A binder for this bacterial helix-turn-helix transcriptional regulator faces a surface where acidic and basic side chains lie beside exposed nonpolar ones. It has to cover the greasy parts while giving the polar groups partners in exchange for the water they lose. All structures and outcomes here are computed, with a model's assessment of the interface standing in for experiment.

Target sequence: MVATEERAHGRAVTEVFELLGKRWQLRIIWELRTGAATFRELQQRCDGVSPSVLAARLQELRDAAIIEHDDGYRLTAAGDDLLTVYQPISDWTRKWRSPEP

Starting binder, the initial reference: HKMTVLEKIKEKFGDEFDGLYEDLKEDFYNEYKKNGLTDEKEIDKKFRYDFLVFLYQFIFDYNKDDSDILSAEEREKLLKDIDEEMEEAKKELQ

Folding the sequences together gives this model.
Amino acid sequence: MVATEERAHGRAVTEVFELLGKRWQLRIIWELRTGAATFRELQQRCDGVSPSVLAARLQELRDAAIIEHDDGYRLTAAGDDLLTVYQPISDWTRKWRSPEP
Amino acid sequence: HKMTVLEKIKEKFGDEFDGLYEDLKEDFYNEYKKNGLTDEKEIDKKFRYDFLVFLYQFIFDYNKDDSDILSAEEREKLLKDIDEEMEEAKKELQ
């Protein structure tokens, strides 16, 4: 009933945070904001990522329907939607790291 | 007939690797065409070499995160096999 649906939604939100909390996930989504990129372009933009790690991250994002590959890796509509949360997080971080009264 | 490194990798990693292979193939082929290479035989030879270079790095860094698909021994054998195929592919490009 309603309480069960609220717990299921809470677990889904937790799963999304766990997905996005893996290293490189948010960076990959960010680097795709301006358009499609090949695997090699993403490697360059995500300096320091190994090919096996990048491959795993991309597969996880594809499995979650956040990205697709069609003439390069690109954000889906869901991925574009997800970008909208970056500005609020950035705004919150600026205030959090800024100790002024 | 001796299995290629690609056949060994597909057997070991399964369907998820097939998706990566197809993504990379499309990326490389599109890049070659943008750079003016249109002969399909030359494209195929260049891709074979370029993909083996990618595969070497992929296997070299394989155990850095959290997978048990390859033992250290299997990893070293694959790296050696990749090196051998890479040398053959390089000769075909010359």

Trial 1 makes D66E, and predicted affinity is essentially unchanged. The longer loop side chain reaches target R57 to form a salt bridge, but binder E31 loses its bridge to target R40, so the effects may cancel.

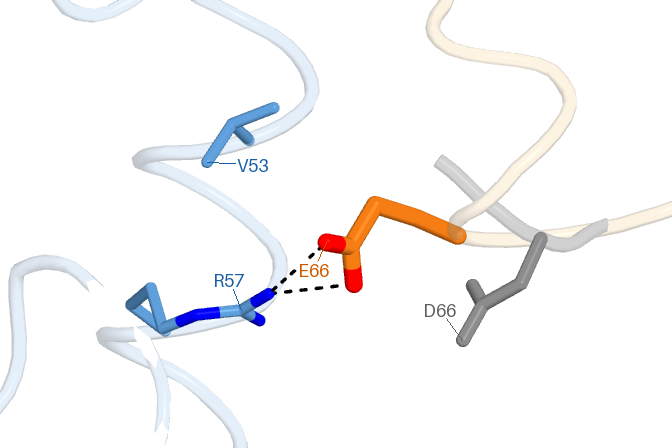
D66E near target V53 and R57, with the old side chain gray, the new one orange and target residues blue. The close-ups each come from a single predicted structure, whose polar contacts are dashed; the discussion ignores those that don't recur across predictions.

Trial 2, Q57E, outperforms the reference in silico. On helix 3, a glutamine that only grazes target P51 becomes a glutamate that rests against it and pairs with target R40. Binder E31 again loses its bridge, suggesting that position 57 is the better place to meet this arginine. This variant becomes the reference.

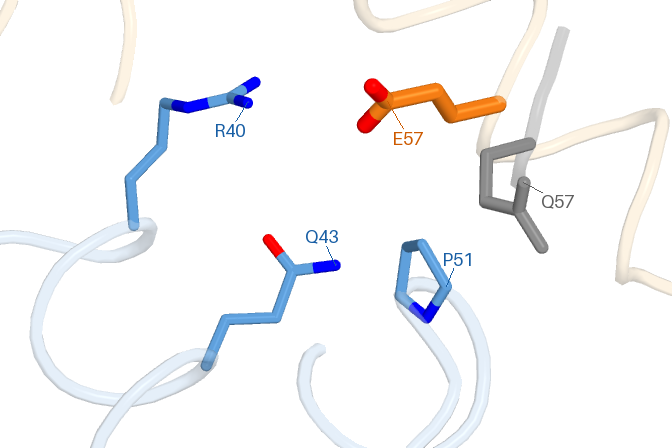
Q57E beside target R40, Q43 and P51.

Trial 3 combines L24Q/E26Q/F28V/F54Y and is far less likely to bind, by the model. In the reference, binder L24 and F54 cover target F39, with F54 also meeting target P51. The variant cannot be placed reliably. Adding polar groups to this nonpolar patch is a plausible cause, though no mutation is tested alone.

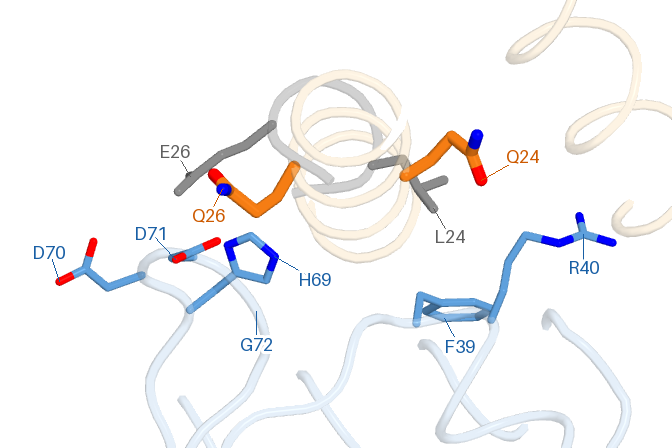
E26Q and L24Q overlaid on the reference pose, near target F39, H69 and D71.

With L24Y/E26A/F58S/D65Y in trial 4, predicted affinity decreases sharply, and no dependable binding geometry emerges. Alanine cannot reproduce the hydrogen bonds from binder E26 to target H69 and D71, while serine lacks the ring that F58 lays over target P51 and S52. Either loss could contribute, as could the bulky tyrosines.

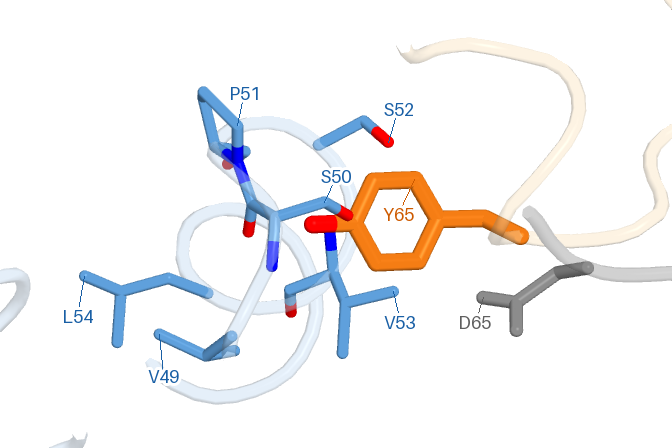
D65Y overlaid on the reference pose, near target S50, S52 and V53.

Trial 5, G19E/D23Y/D27Q/F28A, underperforms badly in silico. Binder D23 normally pairs with target R62 and hydrogen bonds to target H69 and Y73, while binder D27 bonds to H69 and the target backbone at F39. Disturbing this helix 2 network may be why the variant's placement is uncertain.

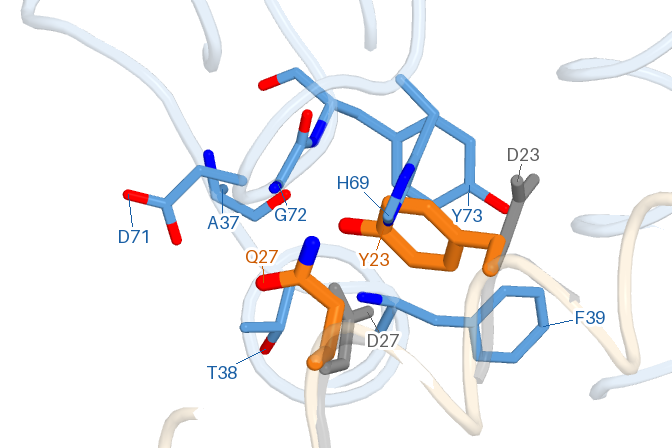
D23Y and D27Q superimposed on the reference pose, with target T38, F39, H69 and Y73.

Trial 6 introduces D23N/F58A/Y62L and is predicted to bind much more weakly. Asparagine keeps the shape of binder D23 but removes the charge facing target R62, and the other mutations strip aromatic rings from around target P51 and S52. With no trustworthy pose, these explanations remain tentative.

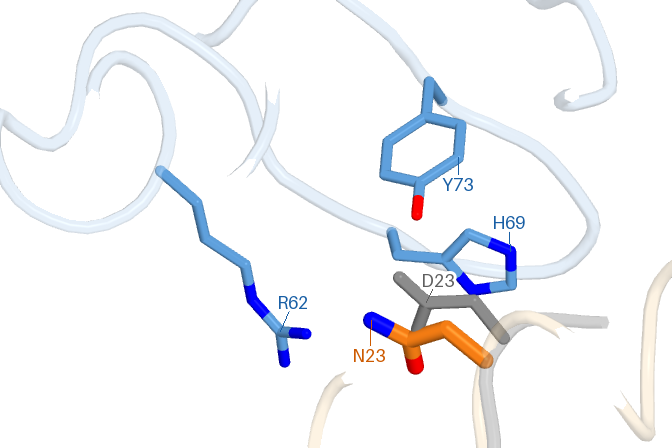
D23N with target R62, H69 and Y73.

In trial 7, D27R/E57D/K64R, the modelled interface deteriorates severely. The binder sits differently: its residue 27 loses its hold on target T38, F39 and H69, residue 57 leaves target R40 for F39 and Y73, and residue 64 brushes target Q59 instead of S50. A long cation probably fits poorly where a short acid accepted hydrogen bonds.

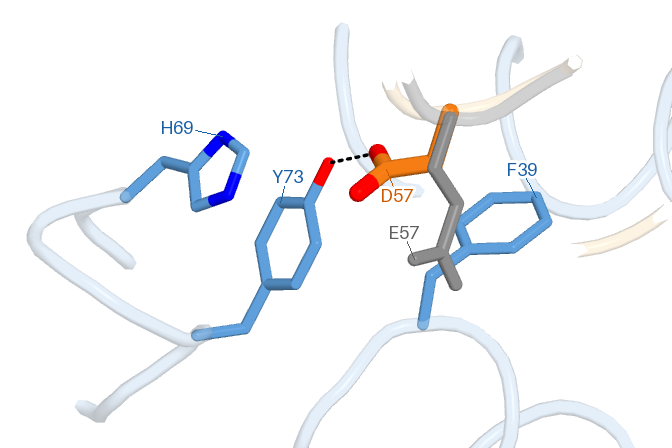
E57D with target F39, H69 and Y73, the old binder superimposed on the new pose.

Trial 8 makes G19N/E26Q/I69N, and predicted affinity increases. Binder N19 hydrogen bonds to target Q59, where glycine had no side chain to offer. Binder Q26 keeps the bonds to target H69 and the D71 backbone while shedding a negative charge near target D70. Both changes plausibly help; binder residue 69 makes no lasting contact either way. All three mutations enter the reference.

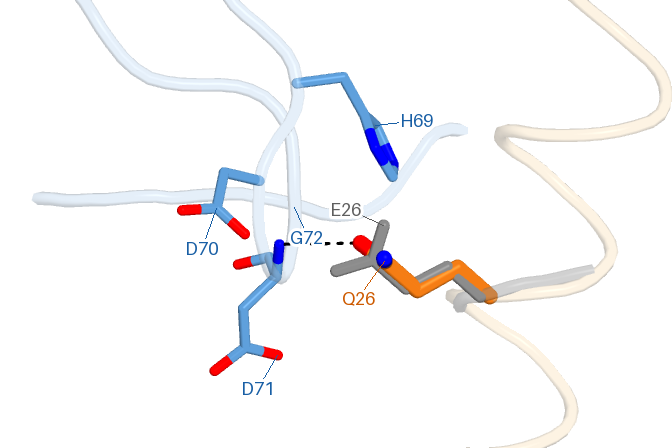
E26Q beside target H69, D70 and D71.

Trial 9, L20F/D27Q/F58L/Y62H, is much less likely to bind, by the model, which finds no convincing arrangement. The mutations reshape side chains lying against target F39, A55, P51 and S52, and replace the hydrogen-bonding binder D27. Staying hydrophobic at positions 20 and 58 is not enough in this combination.

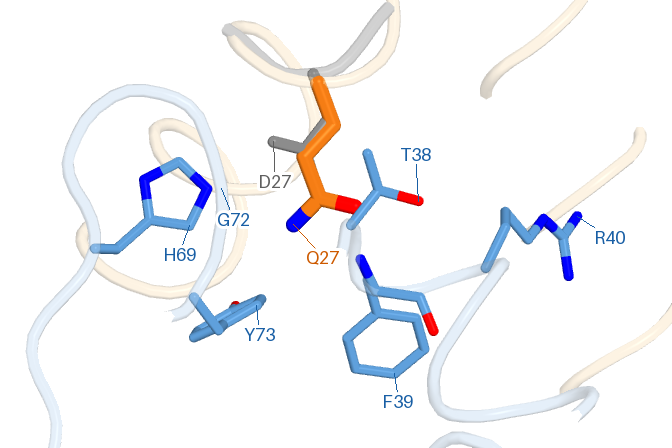
D27Q overlaid on the reference pose, near target T38, F39 and H69.

Trial 10 tests D15K/Y62L/D66E, which underperforms in silico. Leucine only skims target S52, where the tyrosine sat closely, and neither binder K15 nor E66 finds a steady partner. Hydrogen bonds from binder E57 to target Q43 and from binder N63 to target S52 also vanish, suggesting a looser fit.

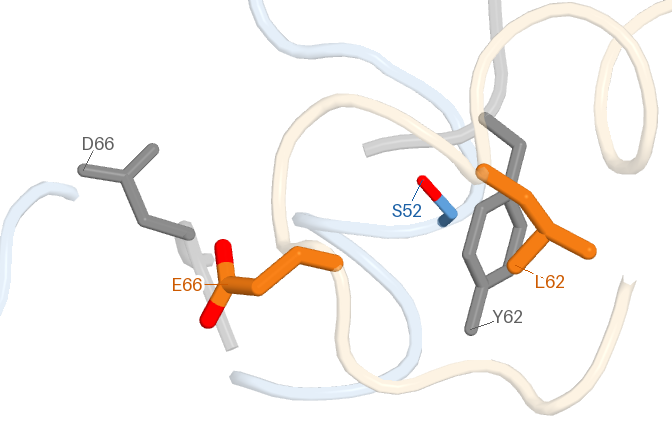
Y62L and D66E with target S52.

For N19Y/L20F/D23S/F54N in trial 11, predicted affinity falls steeply, and the pose is unresolved. Serine cannot supply the salt bridge from binder D23 to target R62, and asparagine is a poor substitute for the F54 ring against target F39 and P51. The partners of target Q59 and A55 change too, so the cause may be shared.

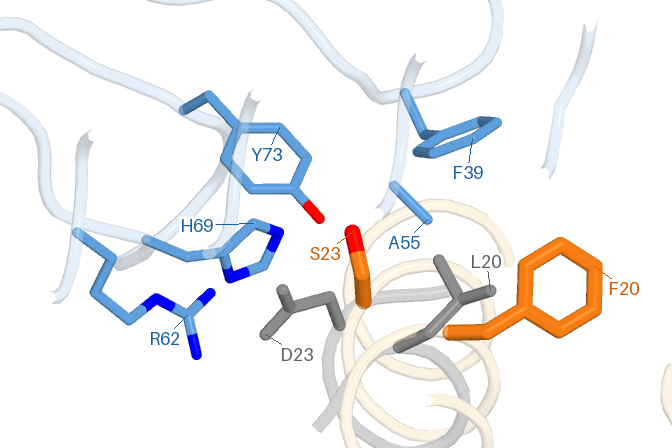
D23S and L20F placed on the reference pose, with target F39, A55, R62 and Y73.

Trial 12, D23E/N30D/N63D, is predicted to bind far more weakly. Binder E23 still engages target R62 and Y73 but loses the backbone hydrogen bond with target H69. Binder D30 turns a hydrogen bond to target D71 into a meeting of like charges, and binder Q26 loses its bonds to H69 and D71. Binder residue 63 keeps its bond to target S52, so the trouble probably lies along helix 2.

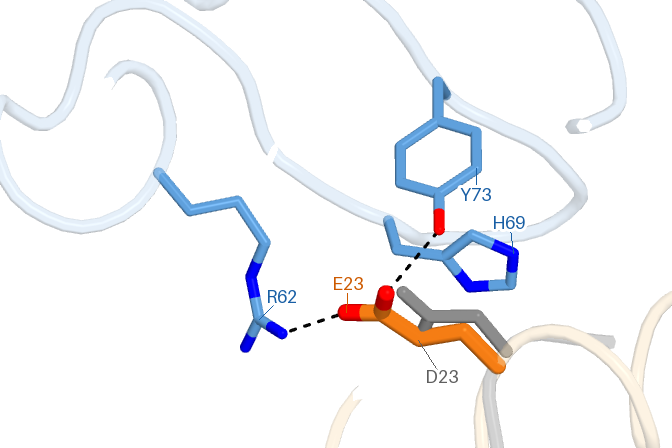
D23E among target R62, H69 and Y73.

With N63D/K64P/R75K in trial 13, the modelled interface deteriorates. The binder loop releases target S52 at positions 62 and 63 and target A56 at position 64, although binder D61 gains contact with target P51. Proline may restrict the loop's shape unfavorably. Binder residue 75 stays out of contact.

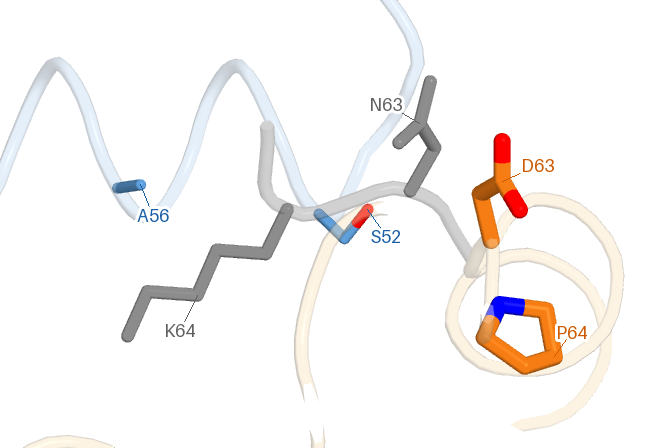
N63D and K64P near target S52 and A56.

Trial 14 makes N19S/E57R/F58W/D65Q, and predicted affinity decreases greatly. Binder S19 still bonds to target Q59, and W58 still covers target P51 and S52. However, the salt bridges from binder E57 to target R40 and from binder D65 to target R57 disappear. Losing these acids is a likely cause, even though binder E31 regains R40.

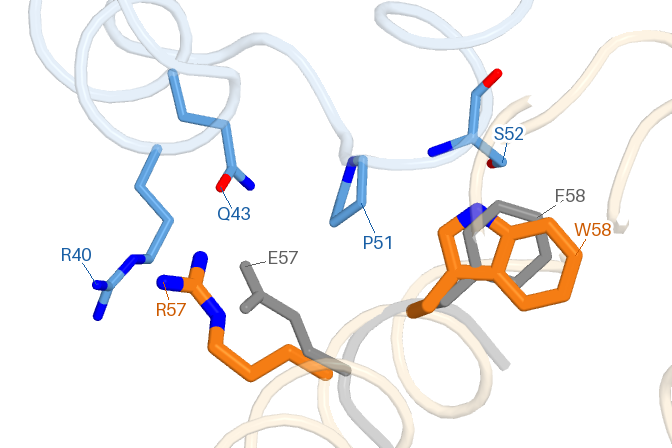
F58W and E57R with target R40, Q43, P51 and S52.

Trial 15, E16L/V53K/D66E/S67F, is predicted to bind more tightly. Binder residue 16 moves from target Q59 to the nonpolar A55, and F67 settles on target S52 and A56, where serine made no steady contact. Binder E66 pairs with target R57 despite the nearby target E60, while binder K53 has no partner. The added nonpolar coverage may outweigh contacts lost at binder positions 57 and 62. The whole set is carried into the reference.

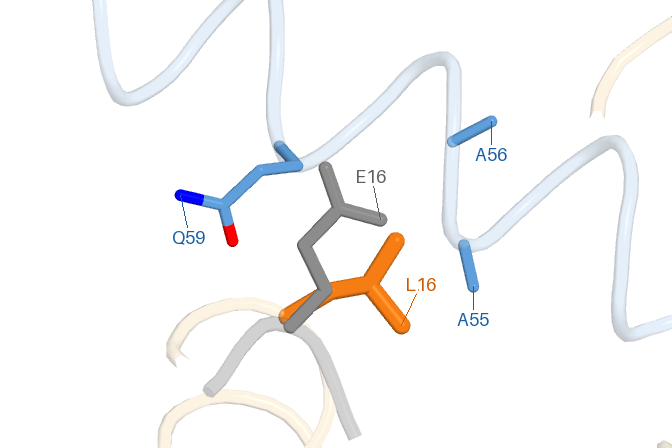
E16L beside target A55, A56 and Q59.

Trial 16 makes D15K alone, and the variant ties with the reference in silico. Lysine exchanges a glancing contact with target Q59 for a salt bridge to target D63. Such a pairing may barely repay the cost of displacing water, and the mutation is not kept.

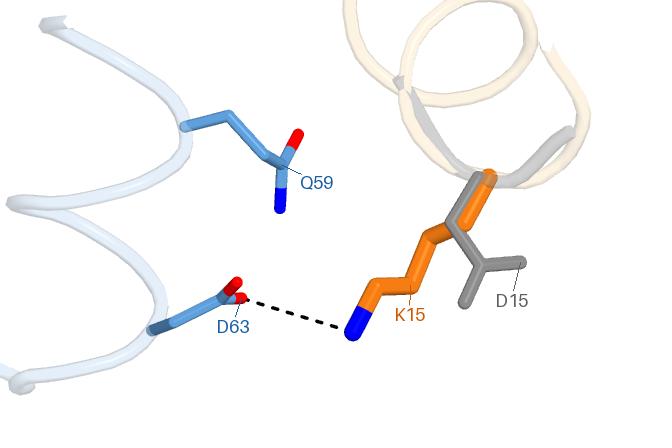
D15K near target Q59 and D63.

The best design is that of trial 15, carrying E16L/G19N/E26Q/V53K/Q57E/D66E/S67F/I69N. It far outperforms the start in silico, and its interface is modelled with confidence.

Final sequence: HKMTVLEKIKEKFGDLFDNLYEDLKQDFYNEYKKNGLTDEKEIDKKFRYDFLKFLYEFIFDYNKDEFDNLSAEEREKLLKDIDEEMEEAKKELQ

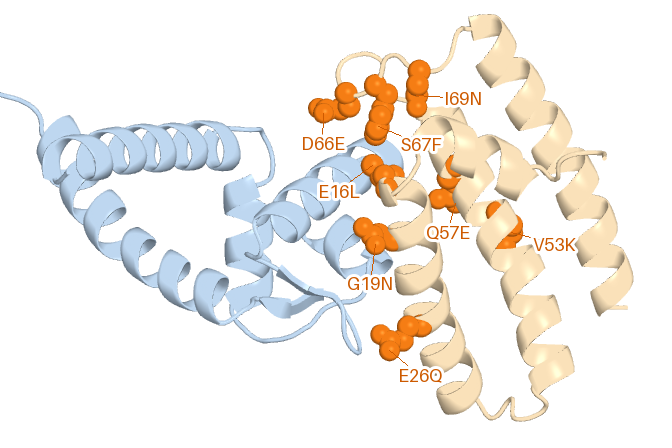
The final complex, with the target pale blue, the binder pale orange and side chains that differ from the start as orange spheres.

The predictions favor a binder that covers target F39, P51 and A55 with leucines at 16, 20 and 24 and phenylalanines at 54 and 58, with F67 extending the coverage to target A56. Beside this patch, they favor short acids at binder positions 23 and 27 for the network around target R62, H69 and Y73. Neutral amides suit positions 26 and 30, facing the target's acidic D70 and D71 loop, and position 19, facing target Q59. Binder D61 and N63 hold target S52 through backbone hydrogen bonds. Glutamate at 57 is the only substitution that improves the prediction on its own, although its contacts do not persist in the final model.

The patterns to avoid, inferred mostly from combined mutations, are polar or small replacements in the nonpolar patch, changes to binder D23 or D27, negative charge beside the target's acidic loop, and positive charge facing target R40. An extra salt bridge at the edge of the site does not by itself guarantee higher predicted affinity.